# Reading a nanobody interface on hydroxymyristoyl-ACP dehydratase

The target was hydroxymyristoyl-ACP dehydratase from unclassified Zetaproteobacteria, possibly a single domain of it, and the starting binder was a 121-residue nanobody (VHH).

Target sequence: MSDFFTHSIDIPADHPCFEGHFPGFPVFPAVAQLSLLTEAIAILHGGRCVIAAIASAKFLSPLGPGATVIVELRQRGDNSIDFVIRTAALVVAKGKLTYRMVEP

Starting design: EVQLVESGGGLVQPGGSLRLSCAASGSTFVIILMAWYRQAPGKGRELVAGIFGNGYAKYADSVKGRFTISRDNAKNTLYLQMNSLRPEDTAVYYCAFGVFDLSTLGESPYWGQGTLVTVSS

The two are predicted to dock like this:
Amino acid sequence: MSDFFTHSIDIPADHPCFEGHFPGFPVFPAVAQLSLLTEAIAILHGGRCVIAAIASAKFLSPLGPGATVIVELRQRGDNSIDFVIRTAALVVAKGKLTYRMVEP
Amino acid sequence: EVQLVESGGGLVQPGGSLRLSCAASGSTFVIILMAWYRQAPGKGRELVAGIFGNGYAKYADSVKGRFTISRDNAKNTLYLQMNSLRPEDTAVYYCAFGVFDLSTLGESPYWGQGTLVTVSS
Repeated sequence: MSDFFTHSIDIPADHPCFEGHFPGFPVFPAVAQLSLLTEAIAILHGGRCVIAAIASAKFLSPLGPGATVIVELRQRGDNSIDFVIRTAALVVAKGKLTYRMVEP
Repeated sequence: EVQLVESGGGLVQPGGSLRLSCAASGSTFVIILMAWYRQAPGKGRELVAGIFGNGYAKYADSVKGRFTISRDNAKNTLYLQMNSLRPEDTAVYYCAFGVFDLSTLGESPYWGQGTLVTVSS
């Protein structure tokens, strides 16, 4: 069984999360990036999830307005995932998380 | 809690150079963005330069070619090398770190107290 999953997401150029983050340097917030991860996990596993913990994270390059993002997930255990968030050109963030599925 | 300590400001003649630094202390956080902002008297705070963990940097047009931003990820320290200084560079310079807290999964900006740079004959 494949342990690798990808999901593509377009970031609207006018997304409200850019307001004030950061003045003069619009960057999609780390908290909003967590929502991209939960969306991708929800699609992979067929249900809602919450991130239980982030064991490690690195934020390497900015994710700007209007970008197309690729979320890469590698299942490492029942509830453990290694993640990469990237554009076609650059790794935006990477790390390790645990999650739990939430019953509907 | 993250605490930011700035240093390197002072008085310099036009054409001179200064090097600013800003060190972060604290625990259980990941630094997303390190940036320098400045505020001249009677003006709003403006971005001077920002830098990400992979070295991607953005500069205000007014400082391109004269200022170089860099960061030391191991020391959580931010630098600004300012060359060919002009009187219009006179301002209070603030470091700002965008920080992600692994324990709260939250993101917050932190600001230094500011360091004055005066460029005058």

No binding measurements enter this account; every structure and effect was predicted. Residues are numbered sequentially along each chain, not by an antibody scheme.

The nanobody's CDR1 lay across the target's aromatic side chains, with V30 and I32 against target F59, and L33 against target F22 and F25. In CDR2, F52 and Y56 covered loop residues including target F25 and P62, while N54 and K58 hydrogen-bonded to the backbone of target L60 and G24, respectively. Framework residues Y37 and L47 met target P23 and G24.

In CDR3, F100, L102 and L105 gathered around target I54, with F100 also reaching target A30, L34 and F59. Binder E107 hydrogen-bonded to target H21 and the backbone of target A30.

## Step 1: Y56R + L105M

The Y56R + L105M variant was predicted to bind on par with the starting design, which was retained. In CDR2, arginine gave up tyrosine's contacts with target F25 and P62. In CDR3, the flexible methionine kept target I54 and added target I51 and A53. The loss and gain may have cancelled.

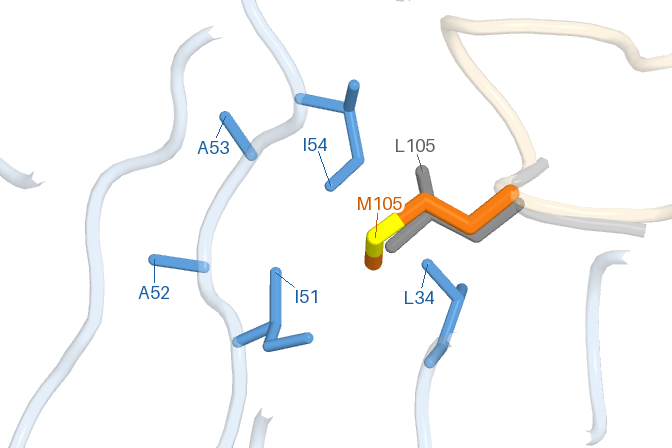
Binder L105M near target L34, I51, A52, A53 and I54, with the old side chain gray, the new one orange and target residues blue. In every panel, a dashed line is a polar contact in that particular model; the text counts only contacts that most of the models share.

## Step 2: G106T

With G106T, the binder was expected to bind just as tightly, so the mutation was not kept. Glycine and threonine both only grazed target V31, suggesting that this CDR3 position had room for a small side chain but little to offer it.

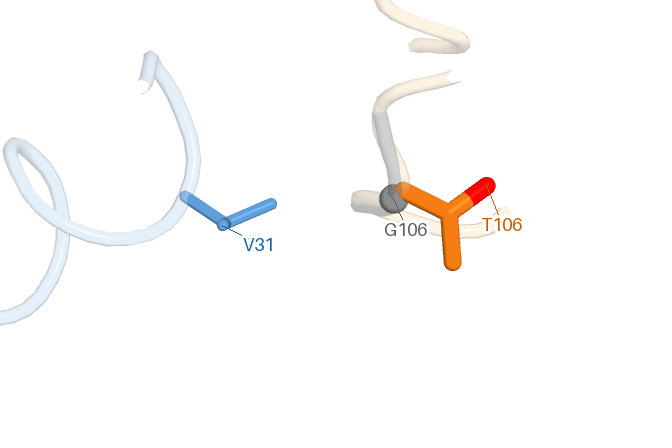
Binder G106T beside target V31.

## Step 3: F52L + E107F

Seemingly, the computed affinity of F52L + E107F was far lower than that of the starting design, and the pair was dropped. The variant could not be placed reliably on the target, so its contacts were unknown. Leucine removed the ring that had spanned target F25, V27 and L60 to P62, while phenylalanine could not reproduce glutamate's hydrogen bonds. Either loss could have mattered.

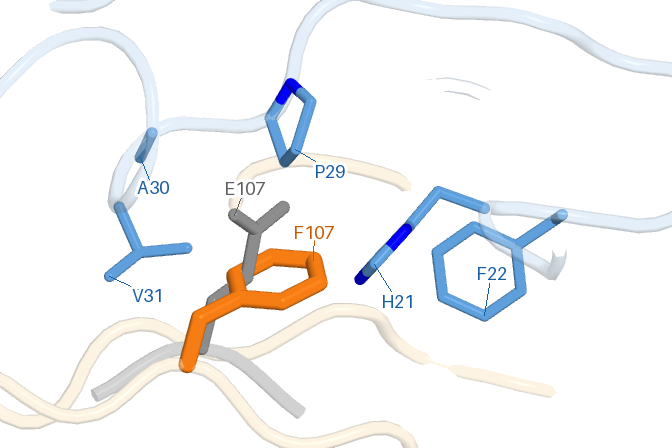
Binder E107F with target H21, F22, P29, A30 and V31.

## Step 4: V30D + K58R

V30D + K58R pushed predicted binding downward and was discarded. Aspartate largely lost valine's contact with target F59, a ring that is a poor partner for a carboxylate. Arginine stayed against target F25 but lacked lysine's hydrogen bond to target G24. The two effects could not be separated.

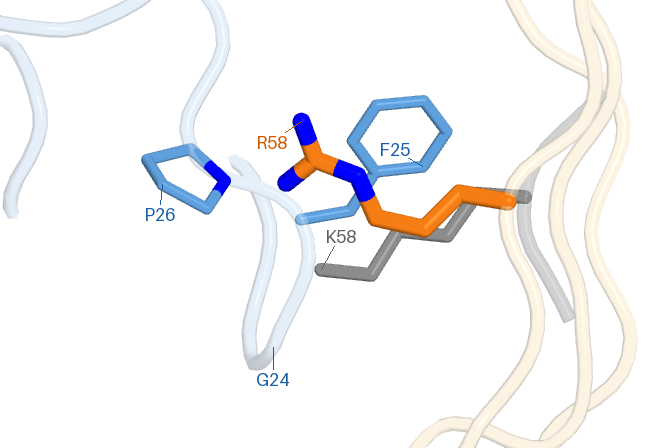
Binder K58R near target G24, F25 and P26.

## Step 5: N54V + F100W + L102Y

Modelled binding after N54V + F100W + L102Y was weaker, and the starting design stood. Tryptophan kept phenylalanine's partners, and tyrosine added a hydrogen bond to the backbone of target A57. Valine, however, made no lasting contact where asparagine had bonded to target L60 and touched target S61. Losing that polar attachment was a plausible cost, although the larger CDR3 rings may also have fitted poorly.

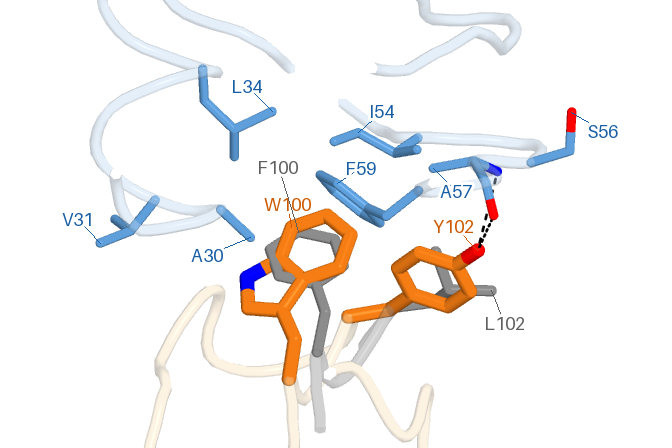
Binder F100W and L102Y with target A30, V31, L34, I54, S56, A57 and F59.

## Step 6: G98M + P109I

The binder carrying G98M + P109I outperformed the starting design in predicted binding and became the best design so far. Glycine and proline had only skimmed target F22, whereas methionine and isoleucine both settled against it. Covering this hydrophobic ring more fully from CDR3 probably helped, though the credit belonged to the pair.

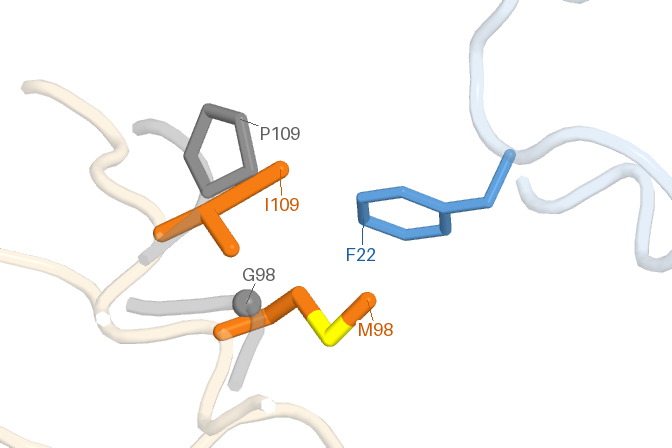
Binder G98M and P109I around target F22.

## Step 7: L33P + E107Q + I109D

The L33P + E107Q + I109D variant was predicted to show far weaker binding than the best design so far and was set aside. Glutamine kept the bond to the backbone of target A30 but lost target H21. Proline still touched target F22 and F25, yet may have strained CDR1, and aspartate placed a charge against target F22. Any of these could have contributed.

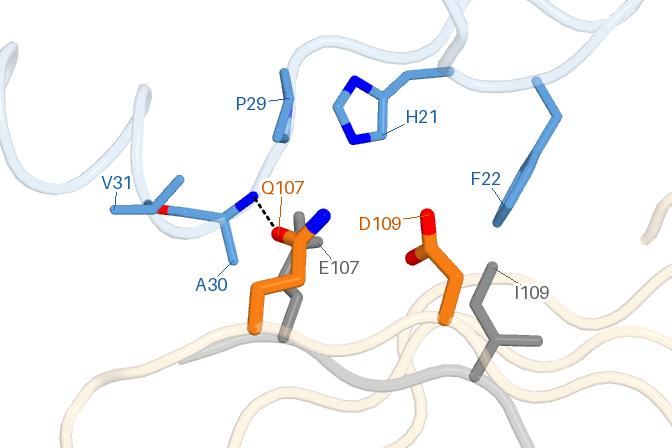
Binder E107Q and I109D with target H21, F22, P29, A30 and V31.

## Step 8: I32M + Y56P + L105Y

With I32M + Y56P + L105Y, the binder was expected to bind far less tightly, and none was adopted. Methionine added target A30 and tyrosine added target L34, but proline abandoned target F25 and P62. Nearby, binder N54 lost a hydrogen bond and side-chain contact with target L60. Since arginine at 56 had been tolerated in step 1, proline may have distorted CDR2 beyond simply removing a ring.

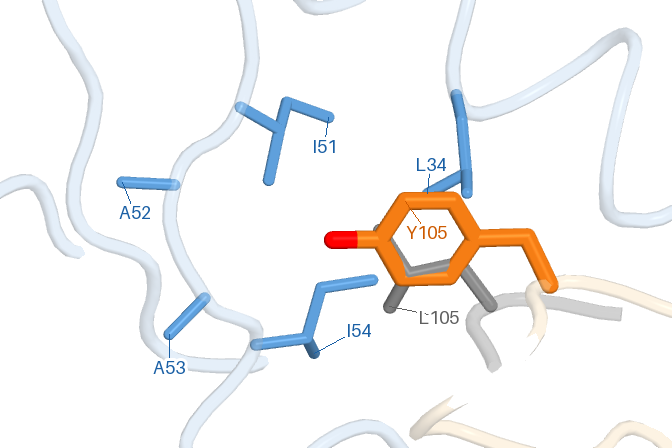
Binder L105Y near target L34, I51, A52, A53 and I54.

## Step 9: G53A

The computed affinity of the G53A variant was higher, making it the best design so far. Glycine had scarcely reached target F59 and L60, while alanine's methyl group rested against target L60. It probably filled a small gap and may also have steadied CDR2, since alanine allows fewer backbone conformations.

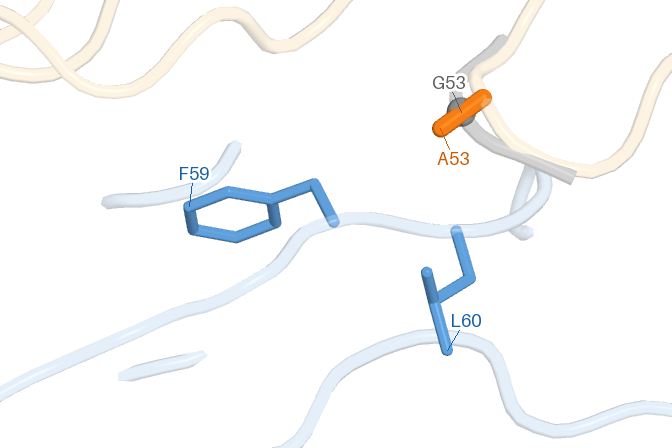
Binder G53A beside target F59 and L60.

## Step 10: V30T + M98D

V30T + M98D left predicted binding essentially where it was and was not carried forward. Threonine loosened CDR1's contact with target F59. Aspartate stayed against target F22 and gained a hydrogen bond to target H21. Position 98 could therefore accommodate a charge, perhaps because a polar partner was within reach.

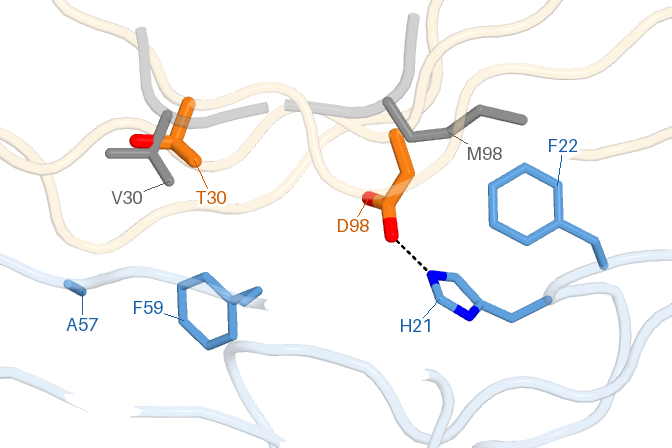
Binder M98D and V30T with target H21, F22, A57 and F59.

## Step 11: L102F

Modelled binding after L102F was far weaker, so leucine stayed. Phenylalanine kept target I54 and S56 and added target A57, but binder E107 lost its close fit against target A30 and a hydrogen bond to the backbone of target V31. The bulky ring may have shifted CDR3, so that a local gain came at a cost elsewhere.

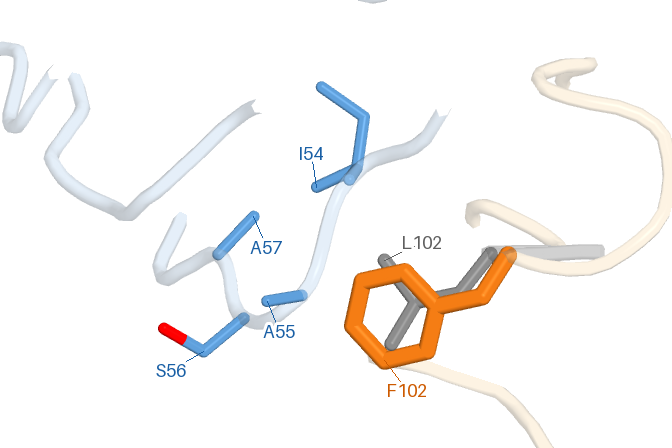
Binder L102F along target I54, A55, S56 and A57.

## Step 12: F100M

The binder carrying F100M matched the best design so far in predicted binding, without replacing it. Methionine retained target A30, L34 and F59 and exchanged target I54 for V31. This patch apparently needed hydrophobic coverage more than aromaticity.

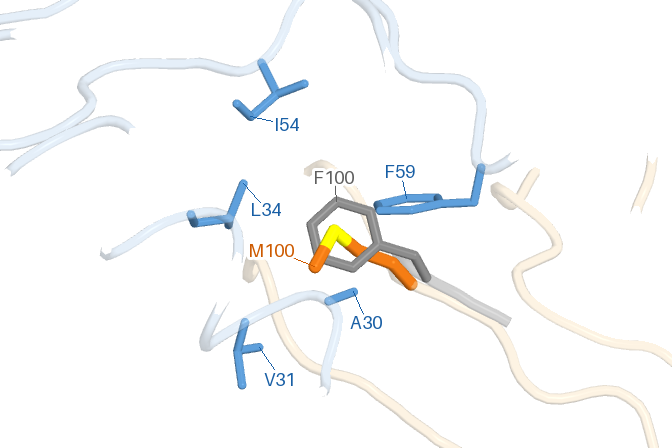
Binder F100M among target A30, V31, L34, I54 and F59.

## Step 13: L102V

The L102V variant was predicted to bind about as well as the best design so far, and leucine was retained. The shorter valine still reached target I54 but let go of target S56. Together with step 11, this suggested that position 102 tolerated shrinking better than added bulk.

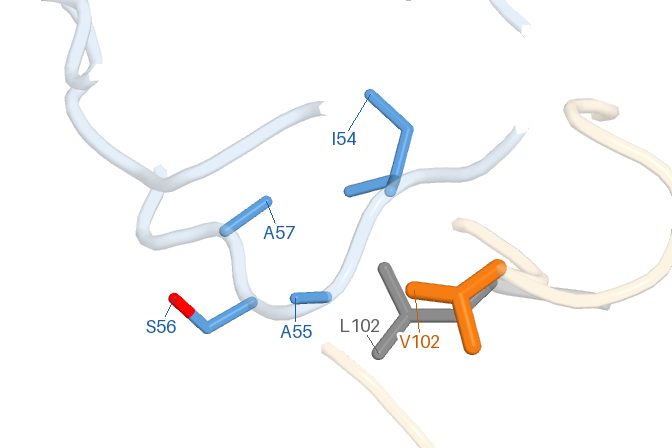
Binder L102V along target I54, A55, S56 and A57.

## Step 14: I31S + L33M + K58R

With I31S + L33M + K58R, the binder was expected to bind more tightly, and it became the best design so far. Serine, like isoleucine, hardly engaged target F59, and methionine kept leucine's partners, target F22 and F25. Arginine lay against target F25 and hydrogen-bonded to the backbone of target G24, which lysine was no longer doing in the parent design. That bond may have helped, but arginine had not formed it in step 4, and no mutation here was tested alone.

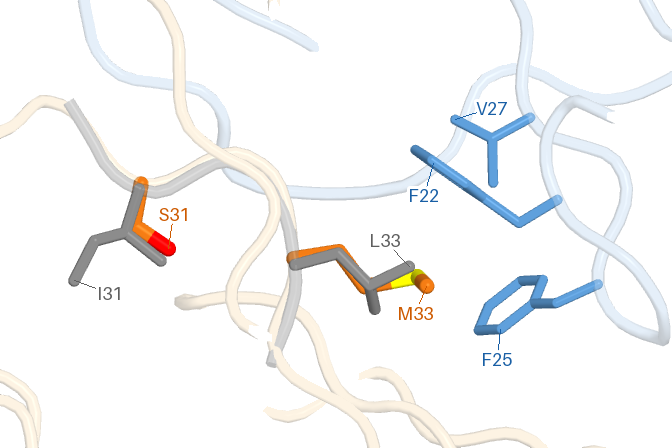
Binder L33M and I31S with target F22, F25 and V27.

## Step 15: G50F + F52W

The computed affinity of G50F + F52W was lower, and the pair was dropped. The new phenylalanine at 50 reached target F25, but the tryptophan at 52 and binder M33 both lost it. Framework Y37 and L47 also let go of target P23 and G24. The added bulk in CDR2 may have pushed this target loop away.

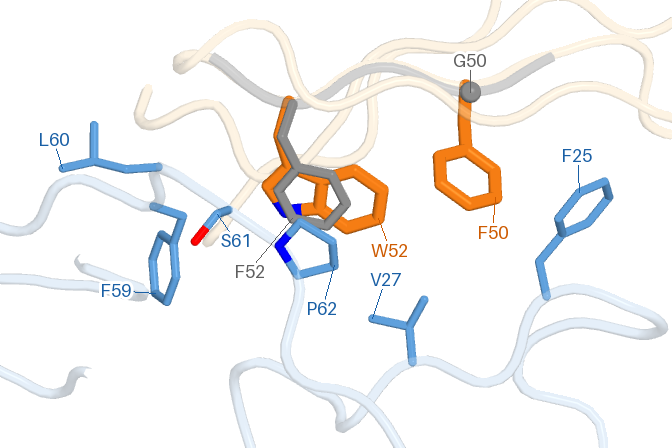
Binder F52W and G50F with target F25, V27, F59, L60, S61 and P62.

## Step 16: S31E

S31E pushed predicted binding downward, so serine stayed. Both side chains were marginal to target F59, and the local contacts did not explain the result. Farther away, binder Y37, L47 and Y56 lost interactions with target P23, G24 and F25, respectively, hinting at a shifted pose.

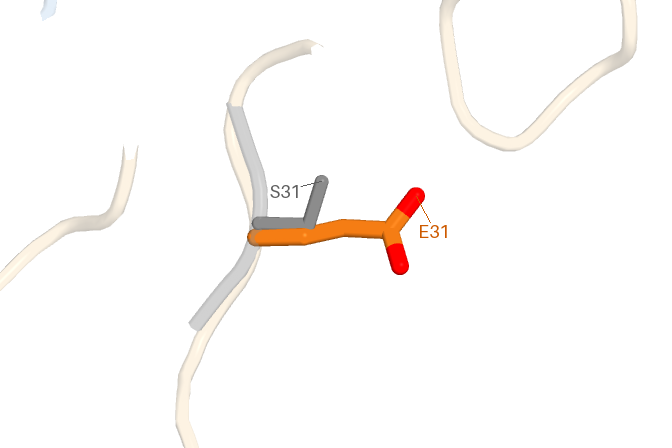
Binder S31E, with no target residue close enough to be drawn.

## Step 17: A53G

Modelled binding after A53G was weaker, and alanine was kept. Removing the methyl group undid the snug contact with target L60, and binder Y56 slipped off target F25. This reversal of step 9 supported alanine's value in a different background.

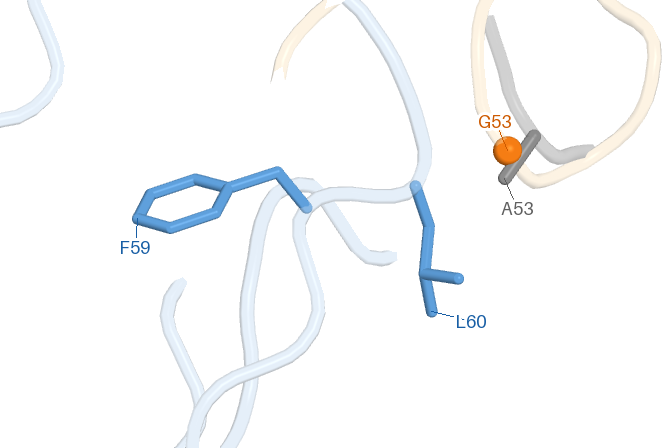
Binder A53G beside target F59 and L60.

## Step 18: F52W + N54T

The binder carrying F52W + N54T underperformed the best design so far in predicted binding and was discarded. Threonine hydrogen-bonded to the backbone of target L60 but lost asparagine's backbone-to-backbone pairing with it, along with target S61. As in step 15, tryptophan missed target F25, and the framework contacts with target P23 and G24 disappeared. The repetition cast suspicion on tryptophan without isolating it.

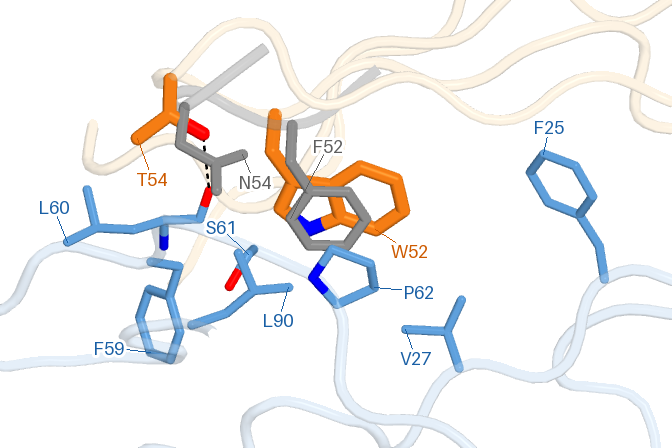
Binder F52W and N54T with target F25, V27, F59, L60, S61, P62 and L90.

## Step 19: R58Y + L105I

The R58Y + L105I variant was predicted to show weaker binding and was not adopted. Tyrosine preserved arginine's interactions with target G24 and F25, while isoleucine kept target I54 but lost target L34. Binder Y37, L47 and I109 also lost interactions with target F22 to G24. Either the rigid ring or the altered branching could have disturbed the fit.

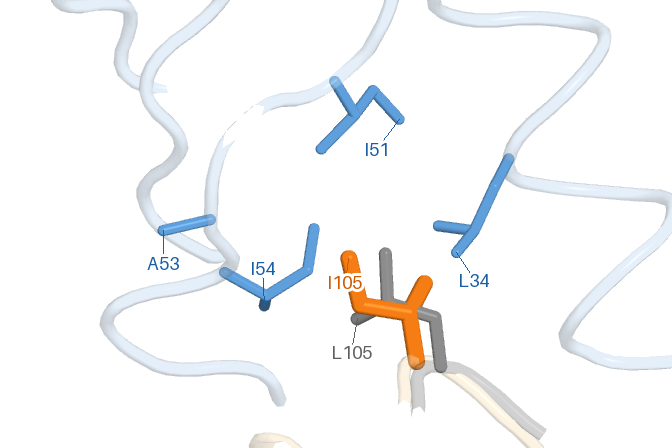
Binder L105I near target L34, I51, A53 and I54.

## What the predictions favor

The best design overall came from step 14 and carried I31S + L33M + G53A + K58R + G98M + P109I. It was predicted to bind far better than the start, with a confidently modelled interface.

Final design: EVQLVESGGGLVQPGGSLRLSCAASGSTFVSIMMAWYRQAPGKGRELVAGIFANGYARYADSVKGRFTISRDNAKNTLYLQMNSLRPEDTAVYYCAFMVFDLSTLGESIYWGQGTLVTVSS

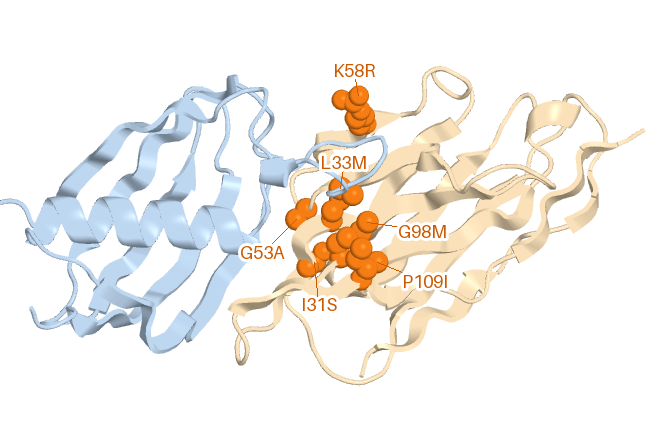
The whole final complex, with the target pale blue, the binder pale orange and side chains that differ from the start as orange spheres.

The predictions favored hydrophobic coverage of target F22 and F25, supplied by binder M33, F52, Y56, M98 and I109, although aspartate at 98 was tolerated when it could reach target H21. Binder V30 and I32 covered target F59. The patch around target L34 and I54 suited phenylalanine or methionine at binder position 100, leucine or valine at 102, and leucine at 105. Alanine at 53 had the clearest individual support, probably through its fit against target L60.

The favored polar attachments were binder N54 to target L60, R58 to target G24, Y37 to target P23, and E107 to target H21 and A30.

The predictions argued directly against phenylalanine at binder position 102, glutamate at 31 and glycine at 53. Combined mutations also counselled caution with replacing F52, N54 or E107, introducing proline at 33 or 56, and placing aspartate at 30 or 109. Overall, they favored filling small gaps beside the target's hydrophobic residues while preserving the hydrogen bonds to its loops.